The target is a succinyl-transferase hexapeptide repeat protein from Bradyrhizobium.

Target sequence: MVQLNVGFLARSLLGRPTCKLGQRAKLGWRARILNARESSEHIRIGRDSFVGGELFVFAHGGDIEIGRNCYIDVGTRIWSGGSIKIGDDVVIGPDVNIFDNHTHPLSTAARHAQIRSIFTIGHPKQIELAERPVVIGDGAQIGAGAIILRGVEIGPNVFVPPGSIVSKNITI

Starting nanobody, numbered sequentially: DVQLQESGGGLVQAGGSLRLSCAASGSILSFRLLGWWRQAPGKEREFVARIDRFGFTVLADSVKGRFTISIDSAENTLALQMNRLKPEDTAVYYCFALGRNPYWGQGTQVTVSS

Structure prediction before any mutation:
Amino acid sequence: MVQLNVGFLARSLLGRPTCKLGQRAKLGWRARILNARESSEHIRIGRDSFVGGELFVFAHGGDIEIGRNCYIDVGTRIWSGGSIKIGDDVVIGPDVNIFDNHTHPLSTAARHAQIRSIFTIGHPKQIELAERPVVIGDGAQIGAGAIILRGVEIGPNVFVPPGSIVSKNITI
Amino acid sequence: DVQLQESGGGLVQAGGSLRLSCAASGSILSFRLLGWWRQAPGKEREFVARIDRFGFTVLADSVKGRFTISIDSAENTLALQMNRLKPEDTAVYYCFALGRNPYWGQGTQVTVSS
């Protein structure tokens, strides 16, 4: 038996999110918190932040930290098997993908296969995902449809244009 | 294409007030997020205030209790009411609107003299 029930668990917990919400933090009605590690400490959302997208922490490892005063729009996916840290005052547009692993959206079918494997196997073979930390600096702005690949650091107040595929650090 | 135009900047003495307005070429209620950022000389751009389409607001700690953000749907404008201004509030203030893409205004200068 495997964690294919993460989607069901998330739906059953919509009124009791499996994350730490800071004061006045809000989840959009379509937001999904998928915490396969089952500890709220692995998904933390700072005060006054809004999350309209999907936060997903894999069973084998993963940690998502979002600072204060952030705005994360609908359709955005933040999927962590290792560590993703988003600073304060960050604005992320719709349909952005931020992955600290090889689970990136090159195709829907490939994404679904990788997700099923992670939930089905649930063991230390996460080396196949090759997690590398992602850091998004304070005040950064991520345009719609951008893709932030594993190991990327985005500097403070950096603007990532819509549709960008970011494979290298952007510090200014 | 969306165009944003700020107005209402100027010179004011410390303790004074200013009201900034931002006009949009399209319906201002169509945006998912509206806000104000500012940039002082030699500093990075910093967040000031935001308001979403449902009226929920967030203000930076440095301006809480002094600034108020609002939407005037009748005038199709975003407003920033700035009270008890300090010299540290001196900056170019930029209107920001988030639809599918982020849009920025040209900026309006606010100068607070001591």

All structures and binding effects here are model predictions, and experiments might show something different.

Q: What happens when the binder's isoleucine 28 goes to valine and leucine 98 to phenylalanine?

A: The modelled interaction gets much stronger, and this mutant becomes the parent. In CDR3, Leu98 lay against the target's Tyr71 and Val91, whereas Phe98 covers Val91 and Gly93. A flat ring may suit the backbone that glycine leaves exposed. Position 28, in CDR1, has no lasting contact either way, but the two mutations are not tested separately.

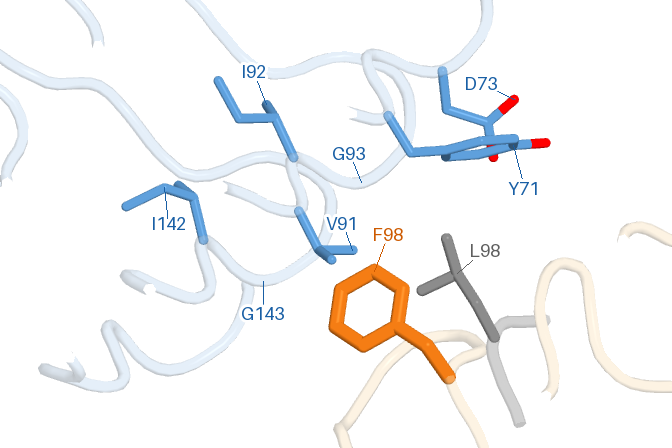
Leucine 98 to phenylalanine near target Tyr71, Val91 and Gly93, with the old side chain gray, the new one orange and target residues blue. The close-ups each come from a single predicted structure, whose polar contacts are dashed; a bond that most other predictions lack is treated as absent in the text.

Q: What about phenylalanine 98 to asparagine with arginine 100 to threonine?

A: Together they are predicted to impair binding severely. Phe98 met the target's Val91 and Gly93, and Arg100, also in CDR3, met Ala144 and Pro162. The mutant cannot be placed reliably, and either shortened side chain could be responsible.

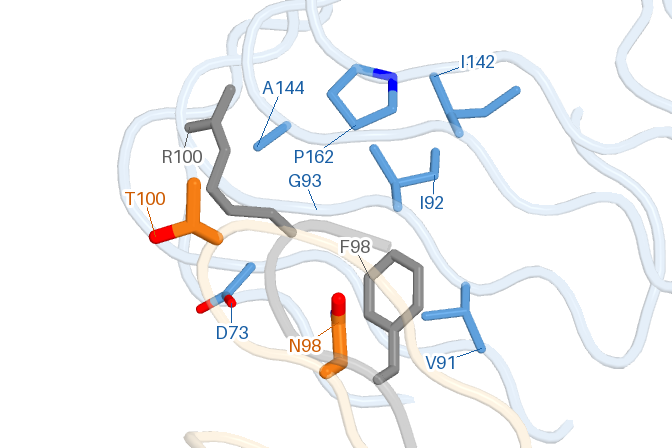
Phenylalanine 98 to asparagine and arginine 100 to threonine, with target Val91, Gly93, Ala144 and Pro162.

Q: How does aspartate 52 to isoleucine fare in CDR2?

A: It comes out behind in the prediction. Asp52 only grazed the target's Tyr71, while isoleucine rests against both Phe50 and Tyr71. The added hydrophobic contact does not explain the loss.

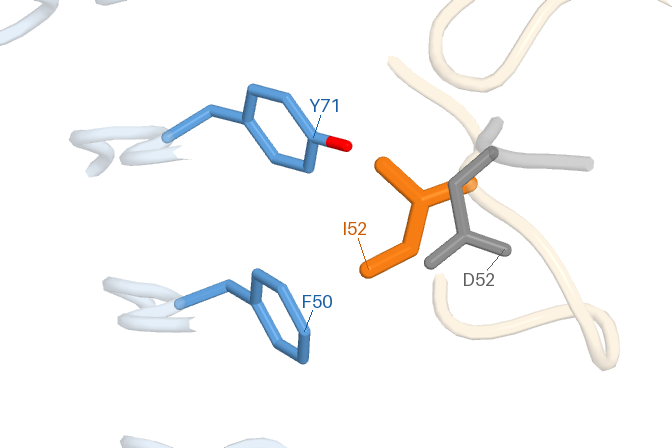
Aspartate 52 to isoleucine beside target Phe50 and Tyr71.

Q: And proline 102 to leucine, in CDR3?

A: This is predicted to be strongly deleterious. Leucine touches the target's Gln141 and Phe159 as proline did, but the binder's Asn101 loses contact with target Pro162. The longer side chain may displace the loop.

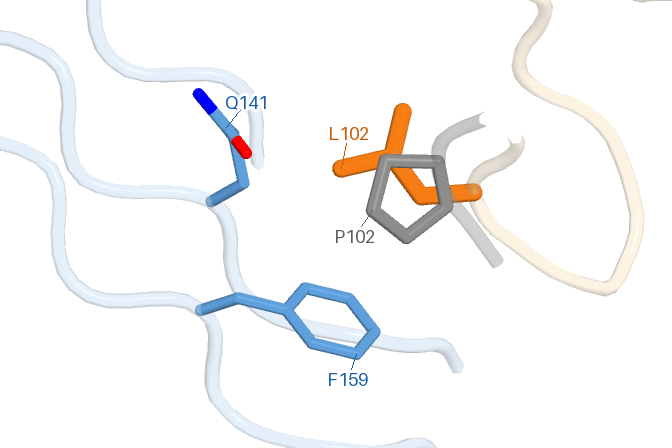
Proline 102 to leucine beside target Gln141 and Phe159.

Q: What follows from arginine 53 to lysine with arginine 100 to glutamate?

A: The modelled interaction gets much weaker. Position 53, in CDR2, has no stable contact before or after. Glu100 merely brushes the target's Ala144 and Pro162, where arginine sat snugly, and the binder's Arg50 loses its hydrogen bond to target Asn69. Position 100 is the likelier cause, though it is not isolated.

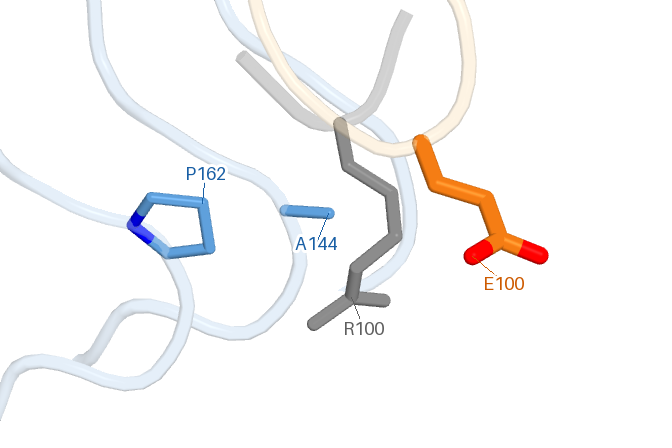
Arginine 100 to glutamate near target Ala144 and Pro162.

Q: What does proline 102 to tryptophan do?

A: It is predicted to be very harmful. Proline fitted against the target's Gln141 and Phe159, but tryptophan leaves no dependable binding arrangement. As with leucine, the space may be too small.

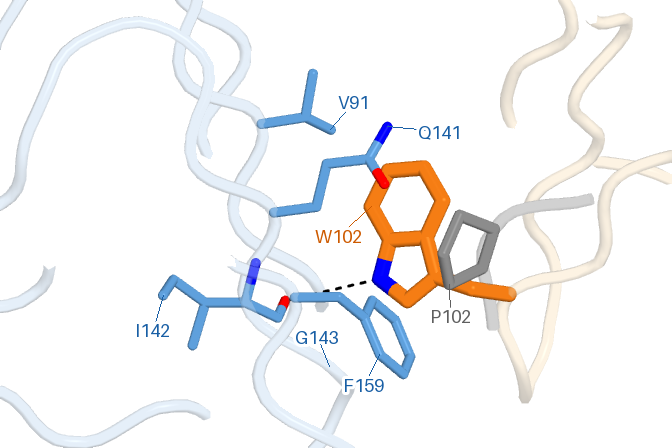
Proline 102 to tryptophan with target Gln141 and Phe159.

Q: And proline 102 to alanine?

A: This is predicted to improve binding, and the mutant becomes the parent. Alanine keeps the target's Phe159 but lets go of Gln141, and the binder's Leu33 leaves target Val91. Lost contacts do not explain a gain, but a small side chain with a freer backbone may let CDR3 settle.

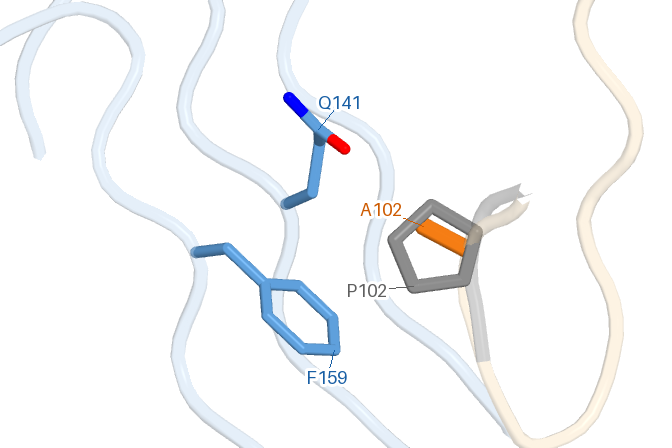
Proline 102 to alanine beside target Gln141 and Phe159.

Q: How does valine 58 to glutamine compare?

A: It comes out far behind in the prediction. Val58, in CDR2, leaned on the target's Asp48, and with glutamine the complex becomes uncertain. Even beside a charged residue, a compact nonpolar group may fit better than a long polar one.

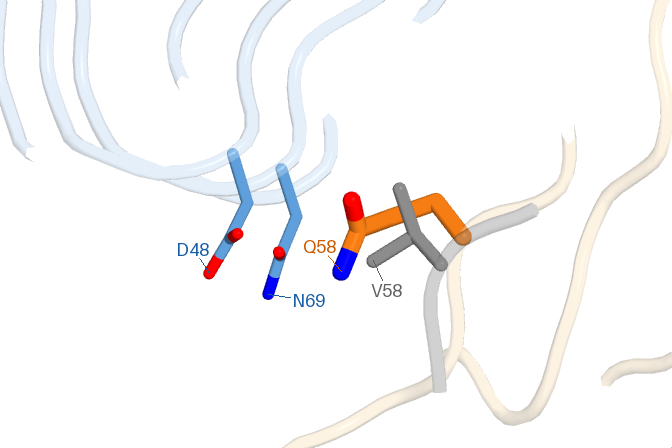
Valine 58 to glutamine near target Asp48 and Asn69.

Q: What about asparagine 101 to serine, in CDR3?

A: This is predicted to be beneficial, and serine is carried forward. Both residues touch the target's Pro162, so the contacts offer no clear reason. Perhaps the smaller one nestles more easily against the ring.

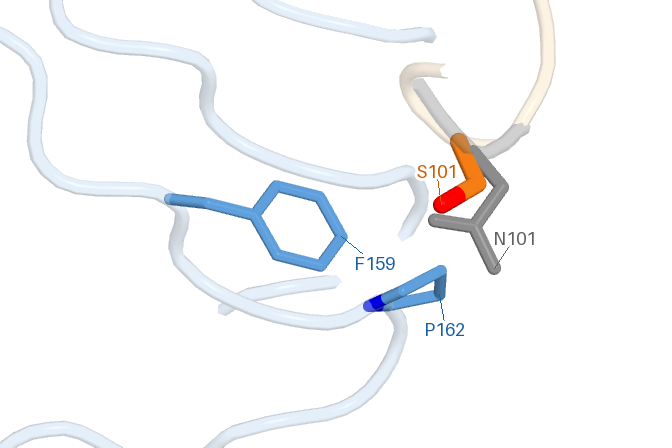
Asparagine 101 to serine near target Phe159 and Pro162.

Q: What happens with phenylalanine 96 to leucine, in CDR3?

A: The modelled interaction weakens sharply. Phe96 reached the target's Val91 and Gln141, and leucine holds neither, suggesting that the ring's reach matters. The binder's Trp37 also leaves target Asp89, and new contacts elsewhere, including a salt bridge from binder Lys64 to target Asp48, do not compensate.

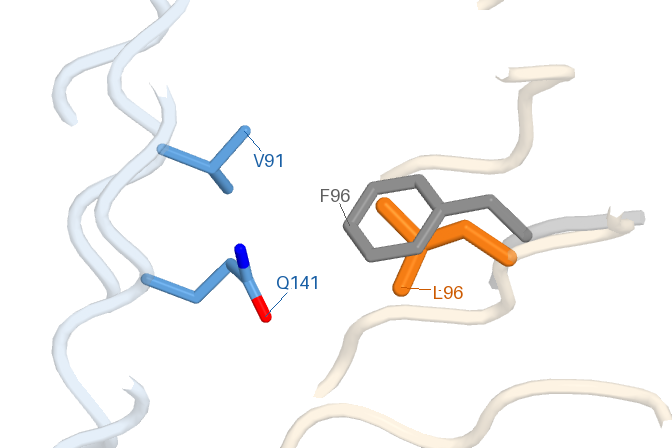
Phenylalanine 96 to leucine with target Val91 and Gln141.

Q: With Ser101 in place, what does alanine 102 to proline do?

A: It is predicted to impair binding. Both residues contact the target's Gln141 and Phe159 in this background, and the binder's Leu33 regains target Val91. The repeated preference for alanine may therefore reflect loop shape.

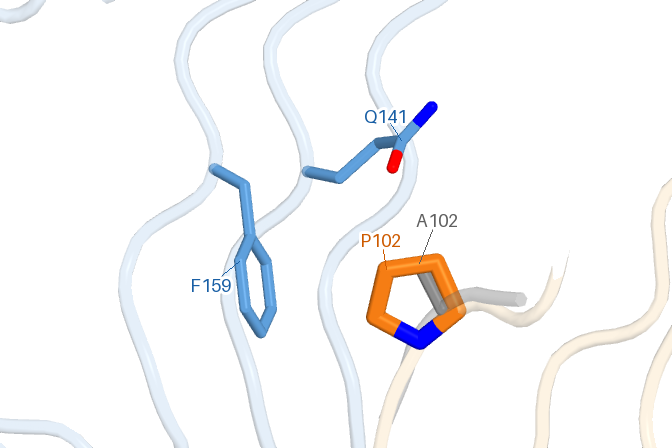
Alanine 102 to proline beside target Gln141 and Phe159.

Q: How does phenylalanine 56 to tyrosine fare in CDR2?

A: The prediction puts it far behind. Phe56 rested on the target's Val2, whereas tyrosine loses that contact and only skims Lys26. The added hydroxyl may be poorly suited to this nonpolar spot.

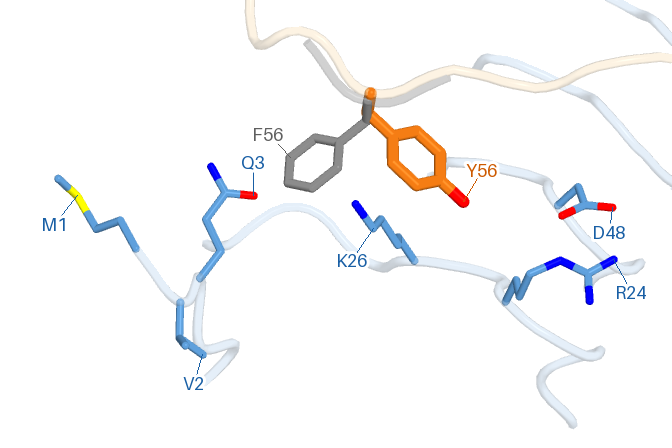
Phenylalanine 56 to tyrosine near target Val2 and Lys26.

Q: And arginine 32 to glutamate, in CDR1?

A: This is predicted to be highly deleterious. Arg32 lay along the target's Tyr71 and formed a salt bridge with Asp73. The mutant has no trustworthy placement, plausibly because glutamate turns that attraction into repulsion.

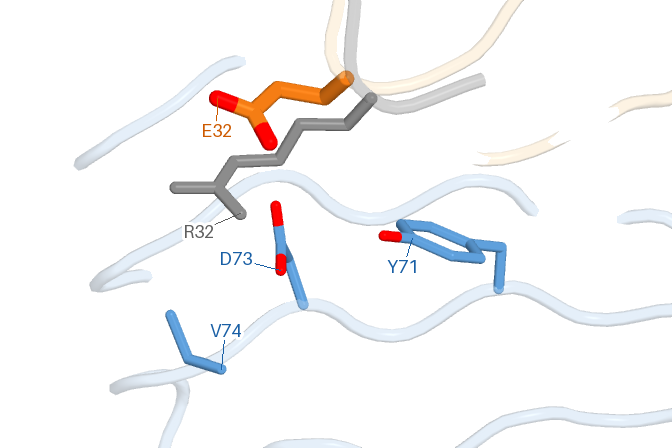
Arginine 32 to glutamate with target Tyr71 and Asp73.

Q: What comes of phenylalanine 56 to threonine with arginine 100 to glutamate?

A: The modelled interaction gets much weaker. Thr56 gives up the target's Val2 and hardly reaches Met1. Glu100 keeps the parent's backbone hydrogen bond to target Ala144 but no longer nestles against it. Both positions lose close contact, so neither can take the blame alone.

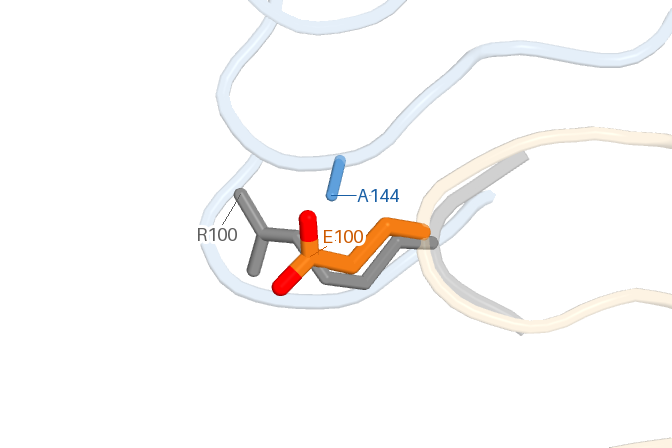
Arginine 100 to glutamate beside target Ala144.

Q: What about phenylalanine 98 to tyrosine?

A: It is predicted to be very harmful. Phe98 now spans the target's Val91, Ile92 and Gly93, while tyrosine shifts to Gly93 and Pro94. Among other rearrangements, the binder's Phe96 loses target Val91. Making room for the hydroxyl may pull both rings off that patch.

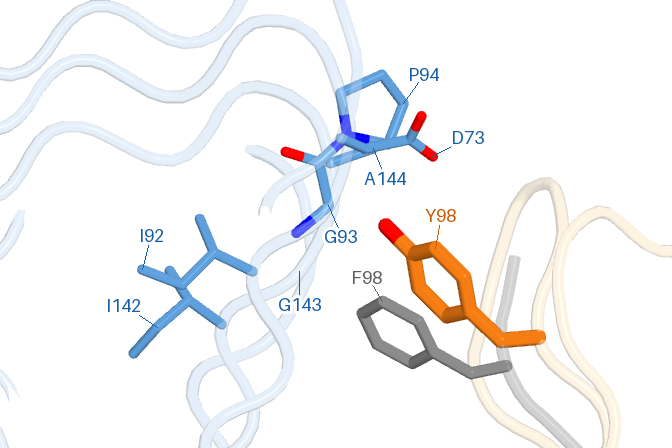
Phenylalanine 98 to tyrosine with target Ile92, Gly93 and Pro94.

Q: What does arginine 100 to proline do?

A: It comes out far behind in the prediction. The backbone hydrogen bond to the target's Ala144 survives, but the snug contact there goes, and the binder's Ala102 leaves target Gln141. As with glutamate, arginine's long side chain seems to be missed, and proline may also constrain the loop.

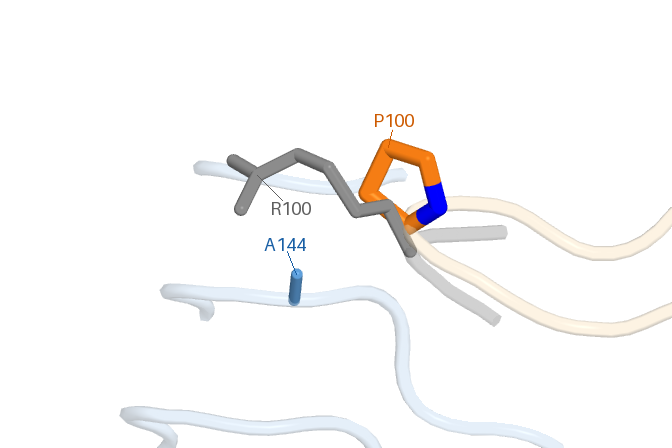
Arginine 100 to proline beside target Ala144.

Q: And alanine 102 to glycine?

A: This is predicted to impair binding greatly. Glycine scarcely reaches the target's Gln141 and Phe159, both of which alanine contacted, and the binder's framework Trp104 loses its hydrogen bond to Gln141. A methyl group seems to fill this space without crowding it.

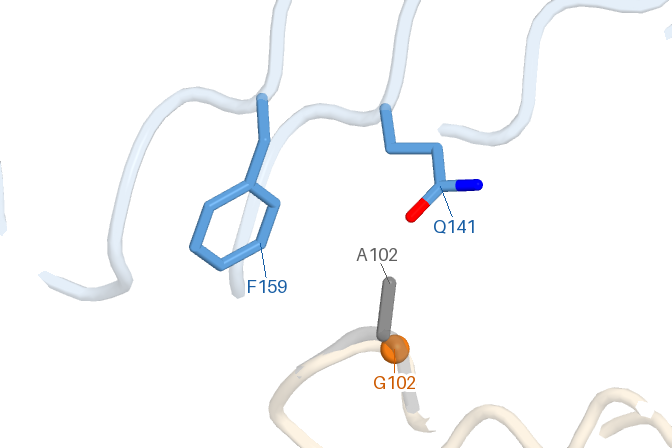
Alanine 102 to glycine beside target Gln141 and Phe159.

Q: What happens with arginine 32 to asparagine and arginine 50 to valine?

A: The modelled interaction gets far weaker, and the binder's position becomes uncertain. Arg32 supplied the salt bridge to the target's Asp73, while Arg50, in CDR2, hydrogen-bonded to target Asn69 and the Asp48 backbone. Neither replacement has arginine's reach or charge, but their effects cannot be separated.

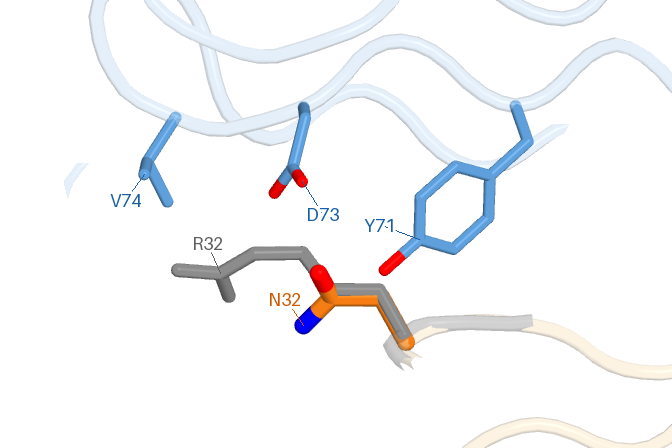
Arginine 32 to asparagine near target Tyr71 and Asp73, with the mutant overlaid on the parent's pose.

The best design carries isoleucine 28 to valine, leucine 98 to phenylalanine, asparagine 101 to serine and proline 102 to alanine. It comes out far ahead of the start in the prediction, with a confidently modelled interface.

Final sequence: DVQLQESGGGLVQAGGSLRLSCAASGSVLSFRLLGWWRQAPGKEREFVARIDRFGFTVLADSVKGRFTISIDSAENTLALQMNRLKPEDTAVYYCFAFGRSAYWGQGTQVTVSS

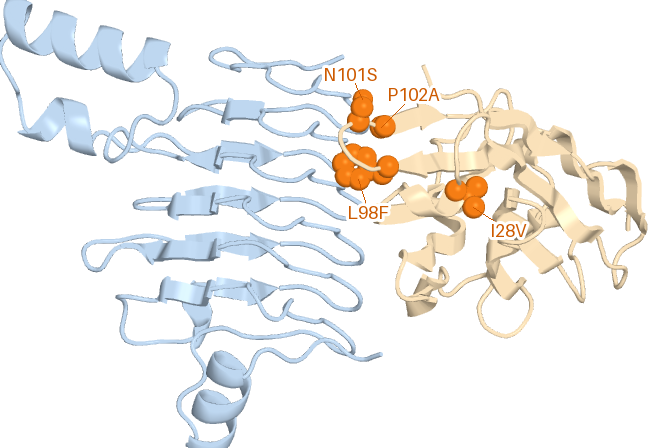
The final complex, with the target pale blue, the binder pale orange and side chains that differ from the start as orange spheres.

Against this target, the predictions favor phenylalanines at binder positions 96 and 98, covering the target's Val91 to Gly93 and Gln141. Further along CDR3, they favor arginine at 100 against target Ala144, serine at 101 against Pro162, and alanine at 102 against Gln141 and Phe159.

Elsewhere, they favor the binder's Arg32 paired with target Asp73, Phe56 on target Val2 and Val58 by target Asp48, along with the binder's native Asp52. The hydrogen bonds of binder Arg50 also remain, though that position is never tested alone.

The changes to avoid, as modelled, are a hydroxyl on the ring at 56 or 98, leucine at 96, a negative charge at 32, isoleucine at 52, glutamine at 58, proline at 100, and either glycine or side chains larger than alanine at 102.